# Side-chain swaps in a minibinder for a molybdopterin-dependent oxidoreductase

The target is a molybdopterin-dependent oxidoreductase from Nonomuraea angiospora.

Target sequence: MASTSSESIVASLGSPRRRRGQVARPRSFTMARLRGLPQQAVRVRYQTSHGAEKHTFTGPLLSDVLQPAEPRIDPDAKNAQLRLVVTATGSDGYRATLARAELDPAFSGKKVLLAVTQDSAKLDREGPRLVVPGDVKGGRYVSGVVRLHVGDTDALDPA

Starting binder sequence: MIEEMKKLLKKAEETNDPEERAEAHHEFHRLYNENEGKSKEIEELDEEMYEVLEKKGYKFIPD

Co-folded model of the target and the binder:
């Protein structure tokens, strides 16, 4: 056994990884579970290589999706969240990141969704989509998200 | 076609079936994208659809 780094896996679609580490354990999520969380709607416009796209998305806030796994983060260190990076991985391996603080109302307060509908069409076959309102380009709108990971930059770049 | 968009808007407004409303919005959106920016009336219809969806339970994030 040679686990020297700690890696938080917060949630994955349908199939959690088995027991790992001292940080948050993976939790599975399904479209049904996502639909059971409070639903928000957002209209967005973003640029793509094929021009601007305008869409309506619905789904839970990413912060609500992450919340069950985050209670394992040290509550004594209020600013510990400033070191955290959220990685969303799509079914095709595409990844995008955001700082956890982007989601915090005390900082950027971005209302990021893990969307379950696009333009009112259910994403049941495609999988949930990350929605980052305010981004000019659409590159962080990861399709078919199968994994969310919350990583501590101290683990990634130790002193 | 503006008349088709108006029919879909009316359907979304009048139906009691959330899945019927969602289908009407989805088709409305397809037509909107084909005509975006061409007519003030089309933009007004899009804003009306947004209002219908909000009244019918879409919890839009304030912006």
């Amino acid at each position: 056994m040679a686990s020297t780094s700690s890696e938080s896996i917060v949630a994955s679609l349908g199939s959690p990884r088995r027991r790992r580490g001292q940080v948050a354990r993976p939790r599975s999520f399904t479209m049904a579970r996502l639909r059971g969380l409070p639903q928000q709607a957002v209209r967005v416009r973003y640029q793509t290589s094929h021009g601007a796209e305008k869409h309506t998305f619905t789904g839970p806030l990413l912060s609500d999706v992450l919340q069950p796994a985050e209670p394992r983060i040290d509550p004594d260190a209020k600013n510990a969240q400033l070191r955290l990076v959220v990685t969303a991985t799509g079914s095709d391996g595409y990844r995008a990141t955001l700082a956890r603080a982007e989601l915090d109302p005390a900082f950027s307060g971005k209302k990021v969704l893990l969307a379950v509908t696009q333009d009112s069409a259910k994403l049941d076959r495609e999988g949930p989509r990350l929605v980052v309102p305010g981004d000019v380009k659409g590159g962080r709108y990861v399709s078919g998200v199968v994994r969310l990971h919350v990583g501590d930059t101290d683990a990634l770049d130790p002193a | 076609m503006i008349e088709e968009m108006k029919k879909l808007l009316k359907k979304a407004e009048e139906t009691n079936d959330p899945e019927e409303r969602a289908e009407a919005h989805h088709e409305f959106h397809r037509l909107y994208n084909e005509n975006e920016g061409k007519s003030k009336e089309i933009e007004e219809l899009d804003e009306e659809m947004y209002e219908v969806l909000e009244k019918k339970g879409y919890k839009f994030i304030p912006d």

Nothing here is measured in a lab: structures and outcomes alike are computed predictions.

## Y58R/K59Y

What does Y58R/K59Y do to target engagement? It is predicted to be far weaker than in the starting design, which remains the current lead. In the binder's C-terminal loop, Tyr58 rests against target Ala41 and Thr58 and hydrogen-bonds to Ser120, while binder Lys59 pairs its backbone with target Ala41. The mutant has no reliable bound arrangement, and neither swap can be blamed alone.

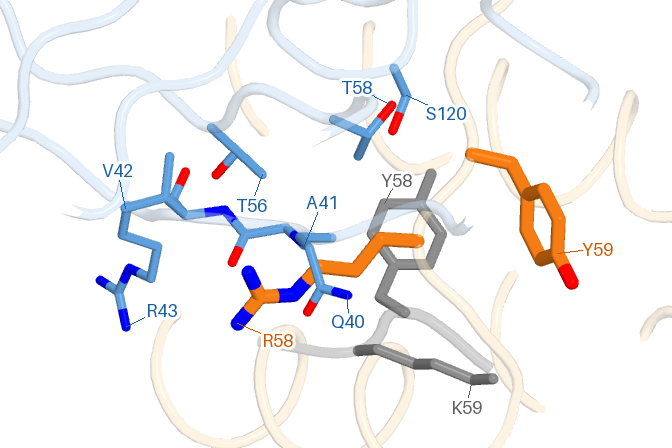
Y58R/K59Y overlaid on the lead's pose, with old side chains gray, new ones orange and target residues, including Ala41, Thr58 and Ser120, blue. Dashes in these pictures mark polar contacts in a single prediction; only those that persist from model to model count as bonds in the text.

## H26K/H29D

Does H26K/H29D strengthen, weaken or preserve binding? It weakens it greatly, by this estimate. On the binder's second helix, His26 touches target Ala121, and His29 hydrogen-bonds to target Asp119 and the Lys54 backbone. The mutant cannot be placed with confidence. An aspartate facing Asp119 may be repelled, though that swap is not tested separately.

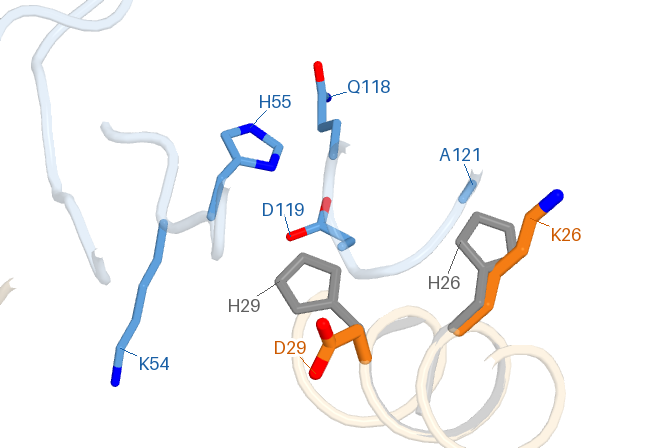
H26K/H29D overlaid on the lead's pose near target Lys54, Asp119 and Ala121.

## Y50Q/I61R

With Y50Q/I61R introduced, is binding predicted to drop? Yes, sharply. Tyr50, on the binder's third helix, lies against target Arg43. Binder loop residue Ile61 nestles among target Gln40, Val42 and Lys111 and pairs its backbone with Ala41. No dependable complex emerges, perhaps because polar side chains replace both packing surfaces.

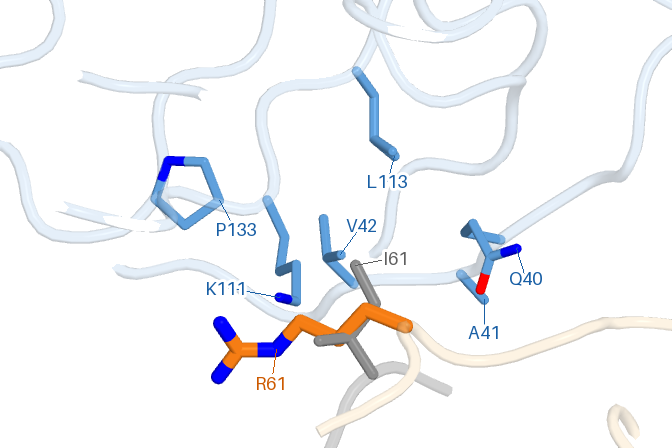
I61R with target Gln40, Ala41, Val42 and Lys111.

## F60Y

True or false: F60Y favors binding relative to the current lead? False; it is predicted to disfavor binding strongly. Binder loop residue Phe60 sits against target Ala41, Val42, Arg43 and Thr56. Adding just a hydroxyl leaves the binder's placement uncertain, suggesting that this patch lacks room or a partner for the polar group.

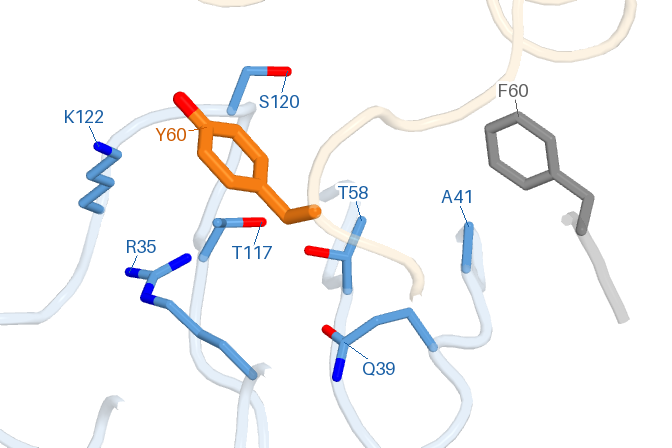
F60Y overlaid on the lead's pose, with target Ala41, Thr58 and Ser120.

## E47Q

How should E47Q affect engagement? Much weaker engagement is predicted. Glu47, on the binder's third helix, forms a salt bridge with target Arg43. Glutamine has a similar size but no charge, so lost attraction is a plausible reason that the mutant finds no convincing fit.

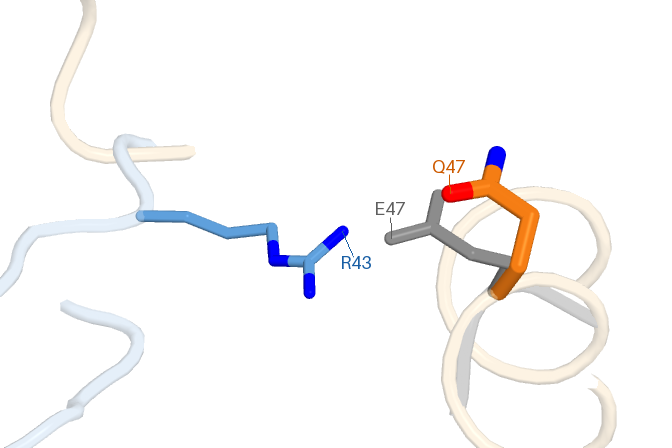
E47Q overlaid on the lead's pose beside target Arg43.

## E47Y

What is the best estimate for E47Y: stronger, weaker or unchanged binding? Far weaker, as modelled. An aromatic ring at binder position 47 could in principle stack on target Arg43, but no trustworthy complex supports that here. Tyrosine appears to be a poor substitute for the glutamate's salt bridge.

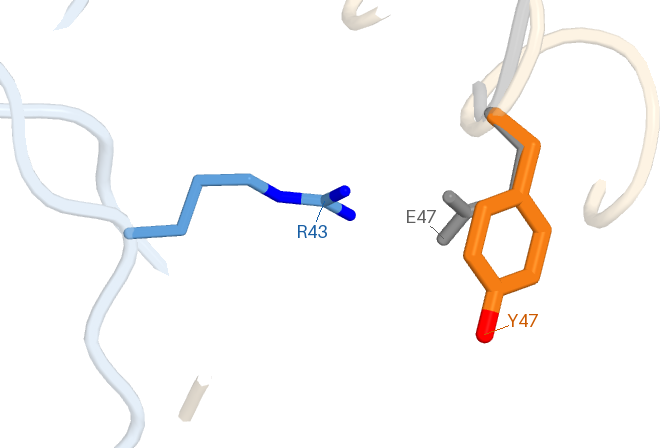
E47Y overlaid on the lead's pose beside target Arg43.

## Y58F/F60W

Suppose the binder carries Y58F/F60W. Is binding expected to fall? Yes, steeply. In the binder's loop, one swap removes the hydroxyl of Tyr58, which hydrogen-bonds to target Ser120, and the other enlarges the ring lying over target Val42 and Thr56. Either could contribute, and the mutant's position is too uncertain to separate them.

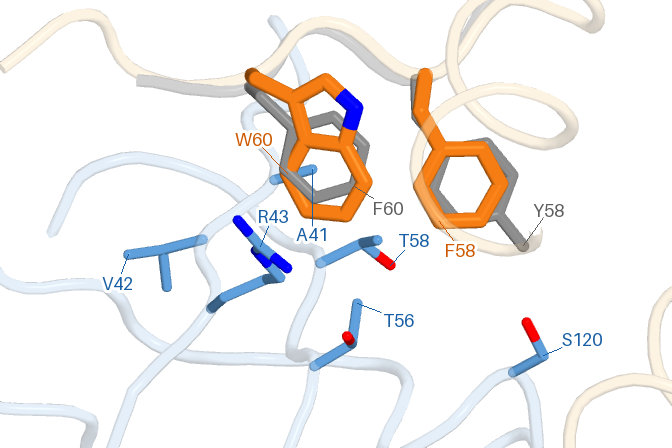
Y58F/F60W with target Ala41, Val42, Thr56 and Ser120.

## Y58F

True or false: Y58F alone improves on the current lead? False; predicted binding is far worse, with no settled placement. Phenylalanine keeps the binder's ring but cannot hydrogen-bond to target Ser120. One inference is that a rigid ring suits this partly polar spot only when a hydroxyl anchors it.

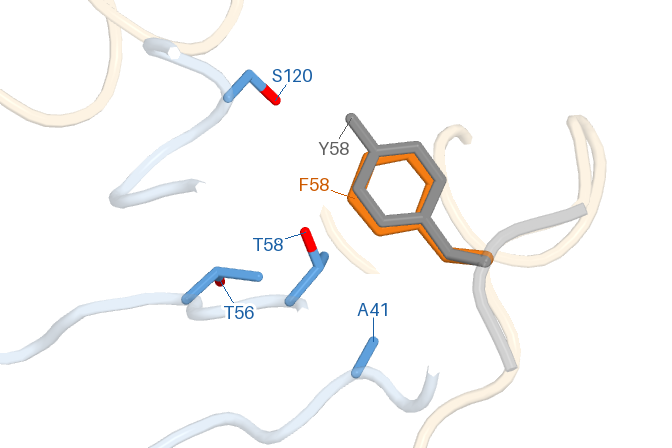
Y58F with target Ala41, Thr58 and Ser120.

## Y50L/K59Y

What follows for engagement from Y50L/K59Y? A large predicted loss, and no reliable complex. Leucine at binder position 50 lacks the flat face that tyrosine offers target Arg43. Binder Lys59 meets target Ala41 through its backbone, so its contacts do not explain any cost of changing the side chain. The two effects remain entangled.

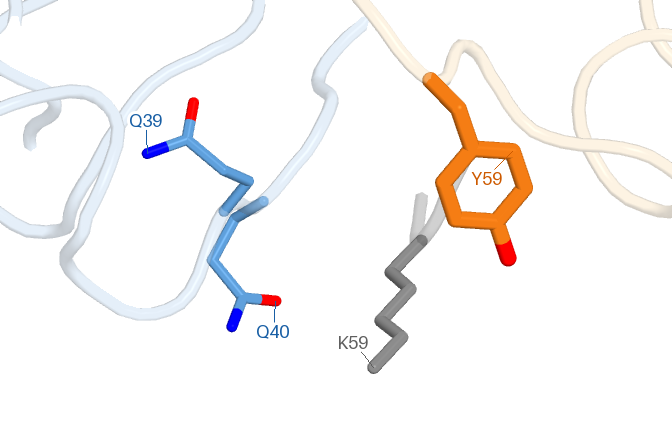
K59Y overlaid on the lead's pose near target Gln39 and Gln40.

## D46N

Would D46N strengthen, weaken or preserve binding? It weakens it severely, by this prediction. Asp46, on the binder's third helix, forms salt bridges with target Arg43 and Lys54. Asparagine is nearly the same shape, yet the mutant cannot be confidently positioned, which points to charge as the important feature.

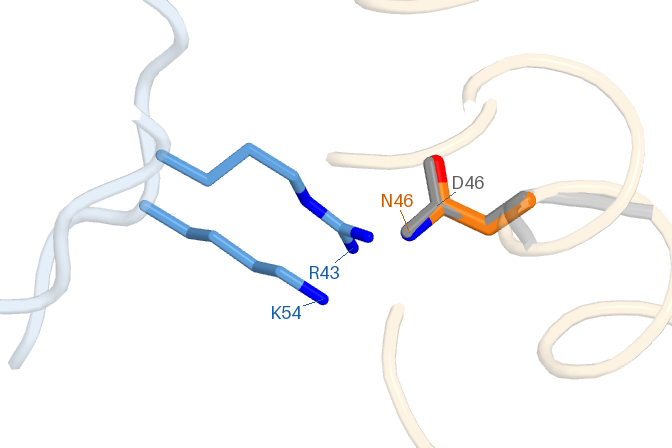
D46N overlaid on the lead's pose with target Arg43 and Lys54.

## N33W

If N33W is introduced, does predicted binding drop? Yes, by a wide margin. Asn33, on the binder's second helix, only grazes target Lys54. Tryptophan may be too bulky to fit beside that target strand, although without a credible bound structure this remains a guess.

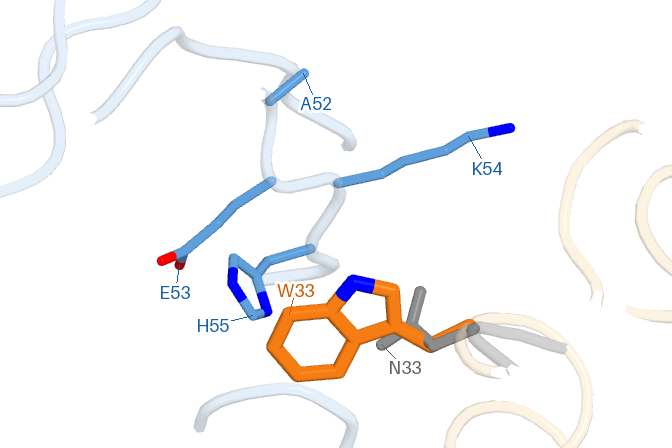
N33W overlaid on the lead's pose along target Ala52 to His55.

## E47L/Y50L

True or false: E47L/Y50L favors binding? False; computed binding is much poorer, and the binder's placement is unresolved. Binder Glu47 and Tyr50 both engage target Arg43, one by charge and one by packing. Two leucines offer neither an acid nor a ring, which probably leaves that arginine poorly matched.

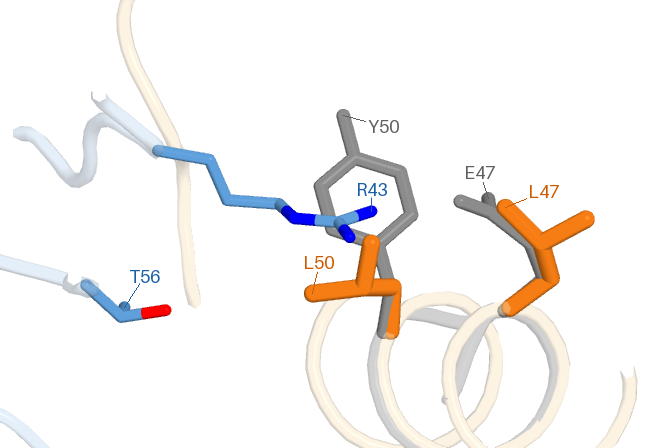
E47L/Y50L overlaid on the lead's pose with target Arg43 and Thr56.

## Y32L

What is the consequence of Y32L for engagement? Stronger engagement is predicted, and this mutant becomes the current lead. Tyr32, on the binder's second helix, presses against target Lys54 and hydrogen-bonds to it, whereas Leu32 only brushes it.

The gains appear elsewhere: binder His29 now packs against target Lys54 and His55, and binder Ala22 against target Ser120. The smaller side chain may let the helix settle more closely, repaying the lost hydrogen bond.

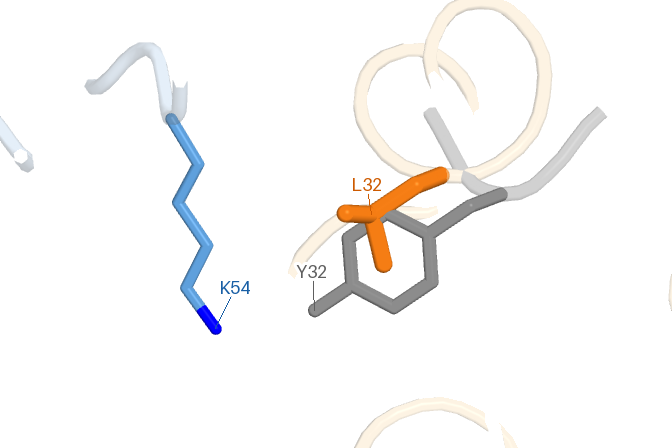
Y32L beside target Lys54.

## E47K/F60Y

Added to the lead carrying Leu32, does E47K/F60Y help, hurt or preserve binding? It hurts badly, by this estimate, and yields no dependable complex. Binder Lys47 puts a positive charge where glutamate pairs with target Arg43, inviting repulsion. F60Y is already costly alone in the starting design, so both swaps may contribute.

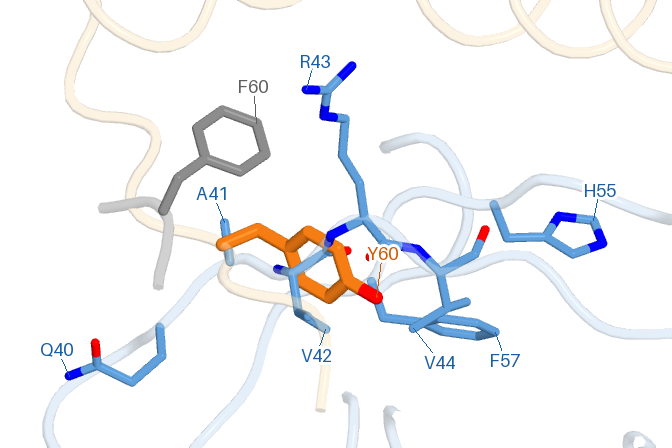
F60Y overlaid on the lead's pose near target Ala41, Val42 and Arg43.

## H25F/N33R

Assume H25F/N33R is made in the binder's second helix. Is binding predicted to drop? Yes, a great deal. Binder His25 touches target Thr56, Asp119 and Ser120 and hydrogen-bonds to the serine, while Phe25 keeps only the packing against Ser120. Binder Asn33, which in this lead hydrogen-bonds to the target's Lys54 backbone, becomes an arginine that contacts target His55 and forms a salt bridge with Asp119.

Binder Glu19 also gains a salt bridge, to target Lys122, but binder Ala22 loses target Ser120 and binder His29 loses its packing and hydrogen bond with target Lys54. The new charge pairs apparently cannot make up for the disturbed fit.

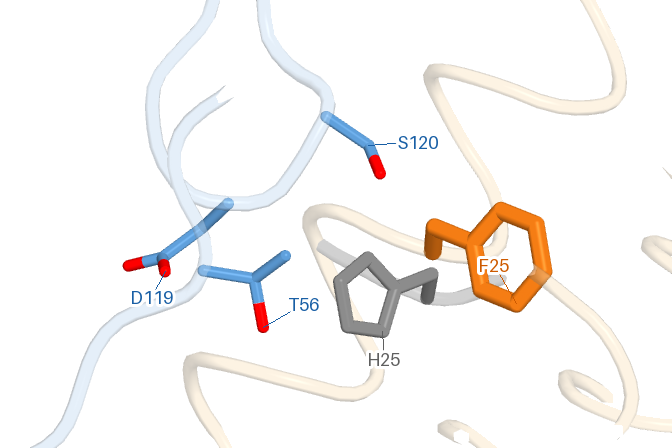
H25F with target Thr56, Asp119 and Ser120.

## N16D/Y58I

True or false: N16D/Y58I binds better than the current lead? False; it is predicted to bind far worse. Binder loop position 16 makes no lasting target contact before or after. Binder Ile58 merely skims target Ala41, giving up tyrosine's contacts with target Thr58 and Ser120, and binder Phe60 loses target Val42.

New packing of binder Leu32 on target Lys54 and binder Glu36 on target Ala52 does not compensate. Isoleucine's branching near the backbone may unsettle the loop, but an effect of N16D cannot be excluded.

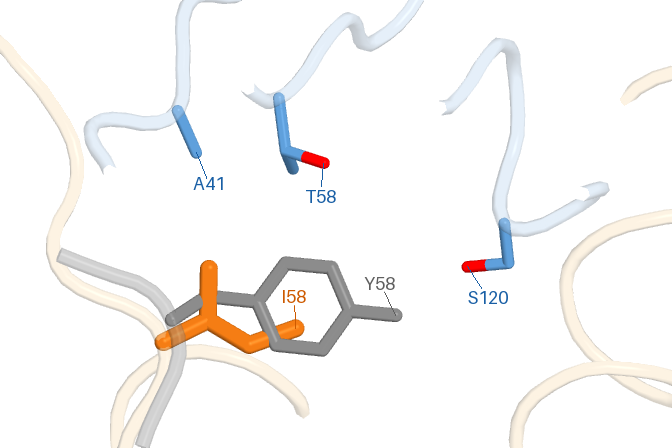
Y58I with target Ala41, Thr58 and Ser120.

## K59L/F60L

How does engagement respond to K59L/F60L? It is expected to weaken greatly. In the lead, binder Lys59 pairs its backbone with target Ala41, and Phe60 spans the target strands bearing Val42 and Thr56. Leucine may cover that surface poorly, but the swaps come together and no clear bound arrangement emerges.

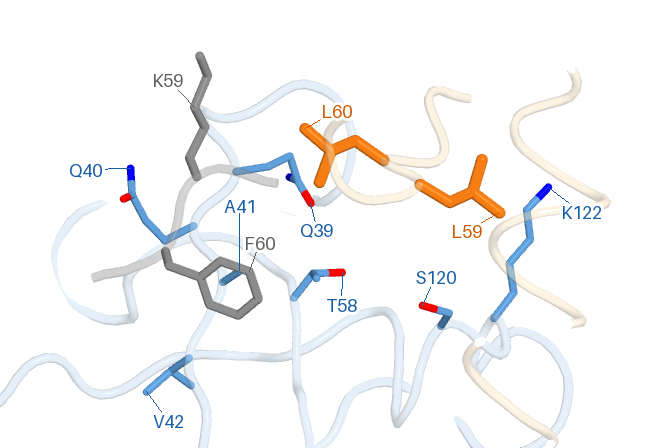
K59L/F60L overlaid on the lead's pose near target Gln40, Ala41 and Val42.

## H29L/Y58M

Is H29L/Y58M likely to strengthen, weaken or preserve binding? It strengthens it, by this estimate, and both swaps join Y32L in the current lead. Binder Leu29 still packs against target Asp119 but gives up histidine's other packing and its hydrogen bonds to Asp119 and the Lys54 and His55 backbones. Binder Met58 keeps contact with target Ala41 and Thr58 without bonding to Ser120.

Elsewhere, binder Leu32 settles onto target Lys54, while binder His26 comes off target Ala121. Better nonpolar fit, with flexible methionine adapting where phenylalanine and isoleucine may not, could outweigh the lost hydrogen bonds. The contacts alone do not establish this, and neither swap earns separate credit.

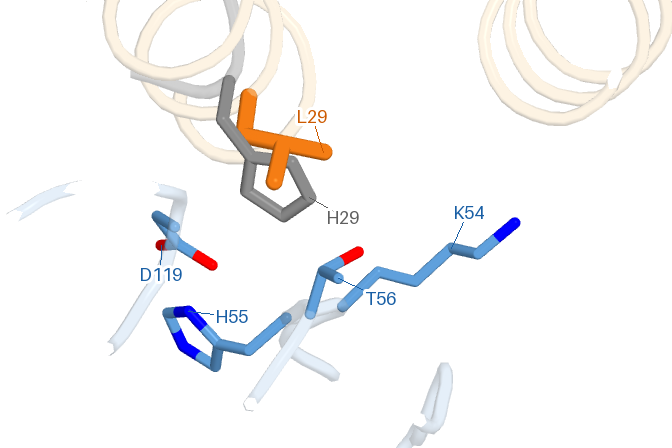
H29L with target Lys54, His55, Thr56 and Asp119.

## E47W

With E47W added, is binding predicted to fall? Yes, it falls, and the current lead stands. Binder Trp47 hardly reaches target Arg43, where glutamate forms a salt bridge. As with the other swaps here, losing the negative charge is the likely cost.

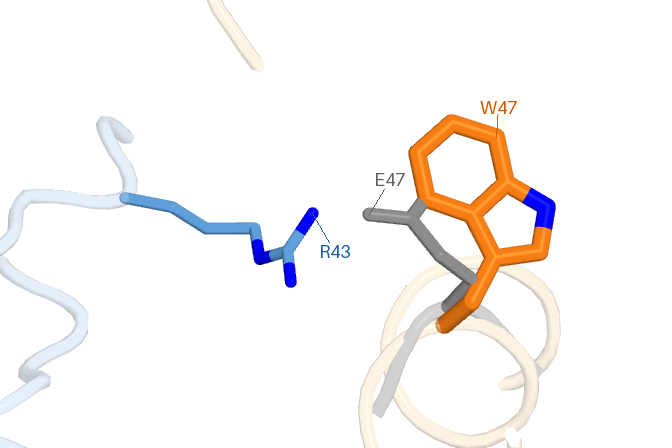
E47W beside target Arg43.

## Y32L/H29L/Y58M

The best design overall carries Y32L/H29L/Y58M. It is predicted to bind far better than the starting design, and its interface is modelled with confidence.

Final binder sequence: MIEEMKKLLKKAEETNDPEERAEAHHEFLRLLNENEGKSKEIEELDEEMYEVLEKKGMKFIPD

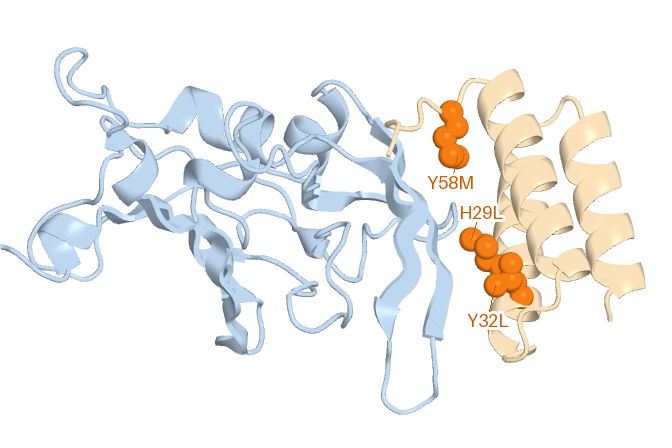
The whole final complex, with the target pale blue, the binder pale orange and the side chains of binder Leu29, Leu32 and Met58 as orange spheres.

The predictions favor acids at binder positions 46 and 47, both facing target Arg43 and Asp46 also reaching Lys54, with Tyr50 alongside. They also favor a binder loop that pairs with target Ala41 through the backbones of Lys59 and Ile61, while Met58, Phe60 and Ile61 cover the target's strands. On the binder's second helix, the favored design keeps His25, His26 and Asn33 for hydrogen bonds to target Ser120 and the Asp119 and Lys54 backbones, respectively. Leucine suits binder position 32, and also position 29 when paired with Met58.

The clearest things to avoid in the binder, by these predictions, are removing the charge of Asp46 or Glu47, adding a hydroxyl to Phe60, and placing phenylalanine at 58 or tryptophan at 33.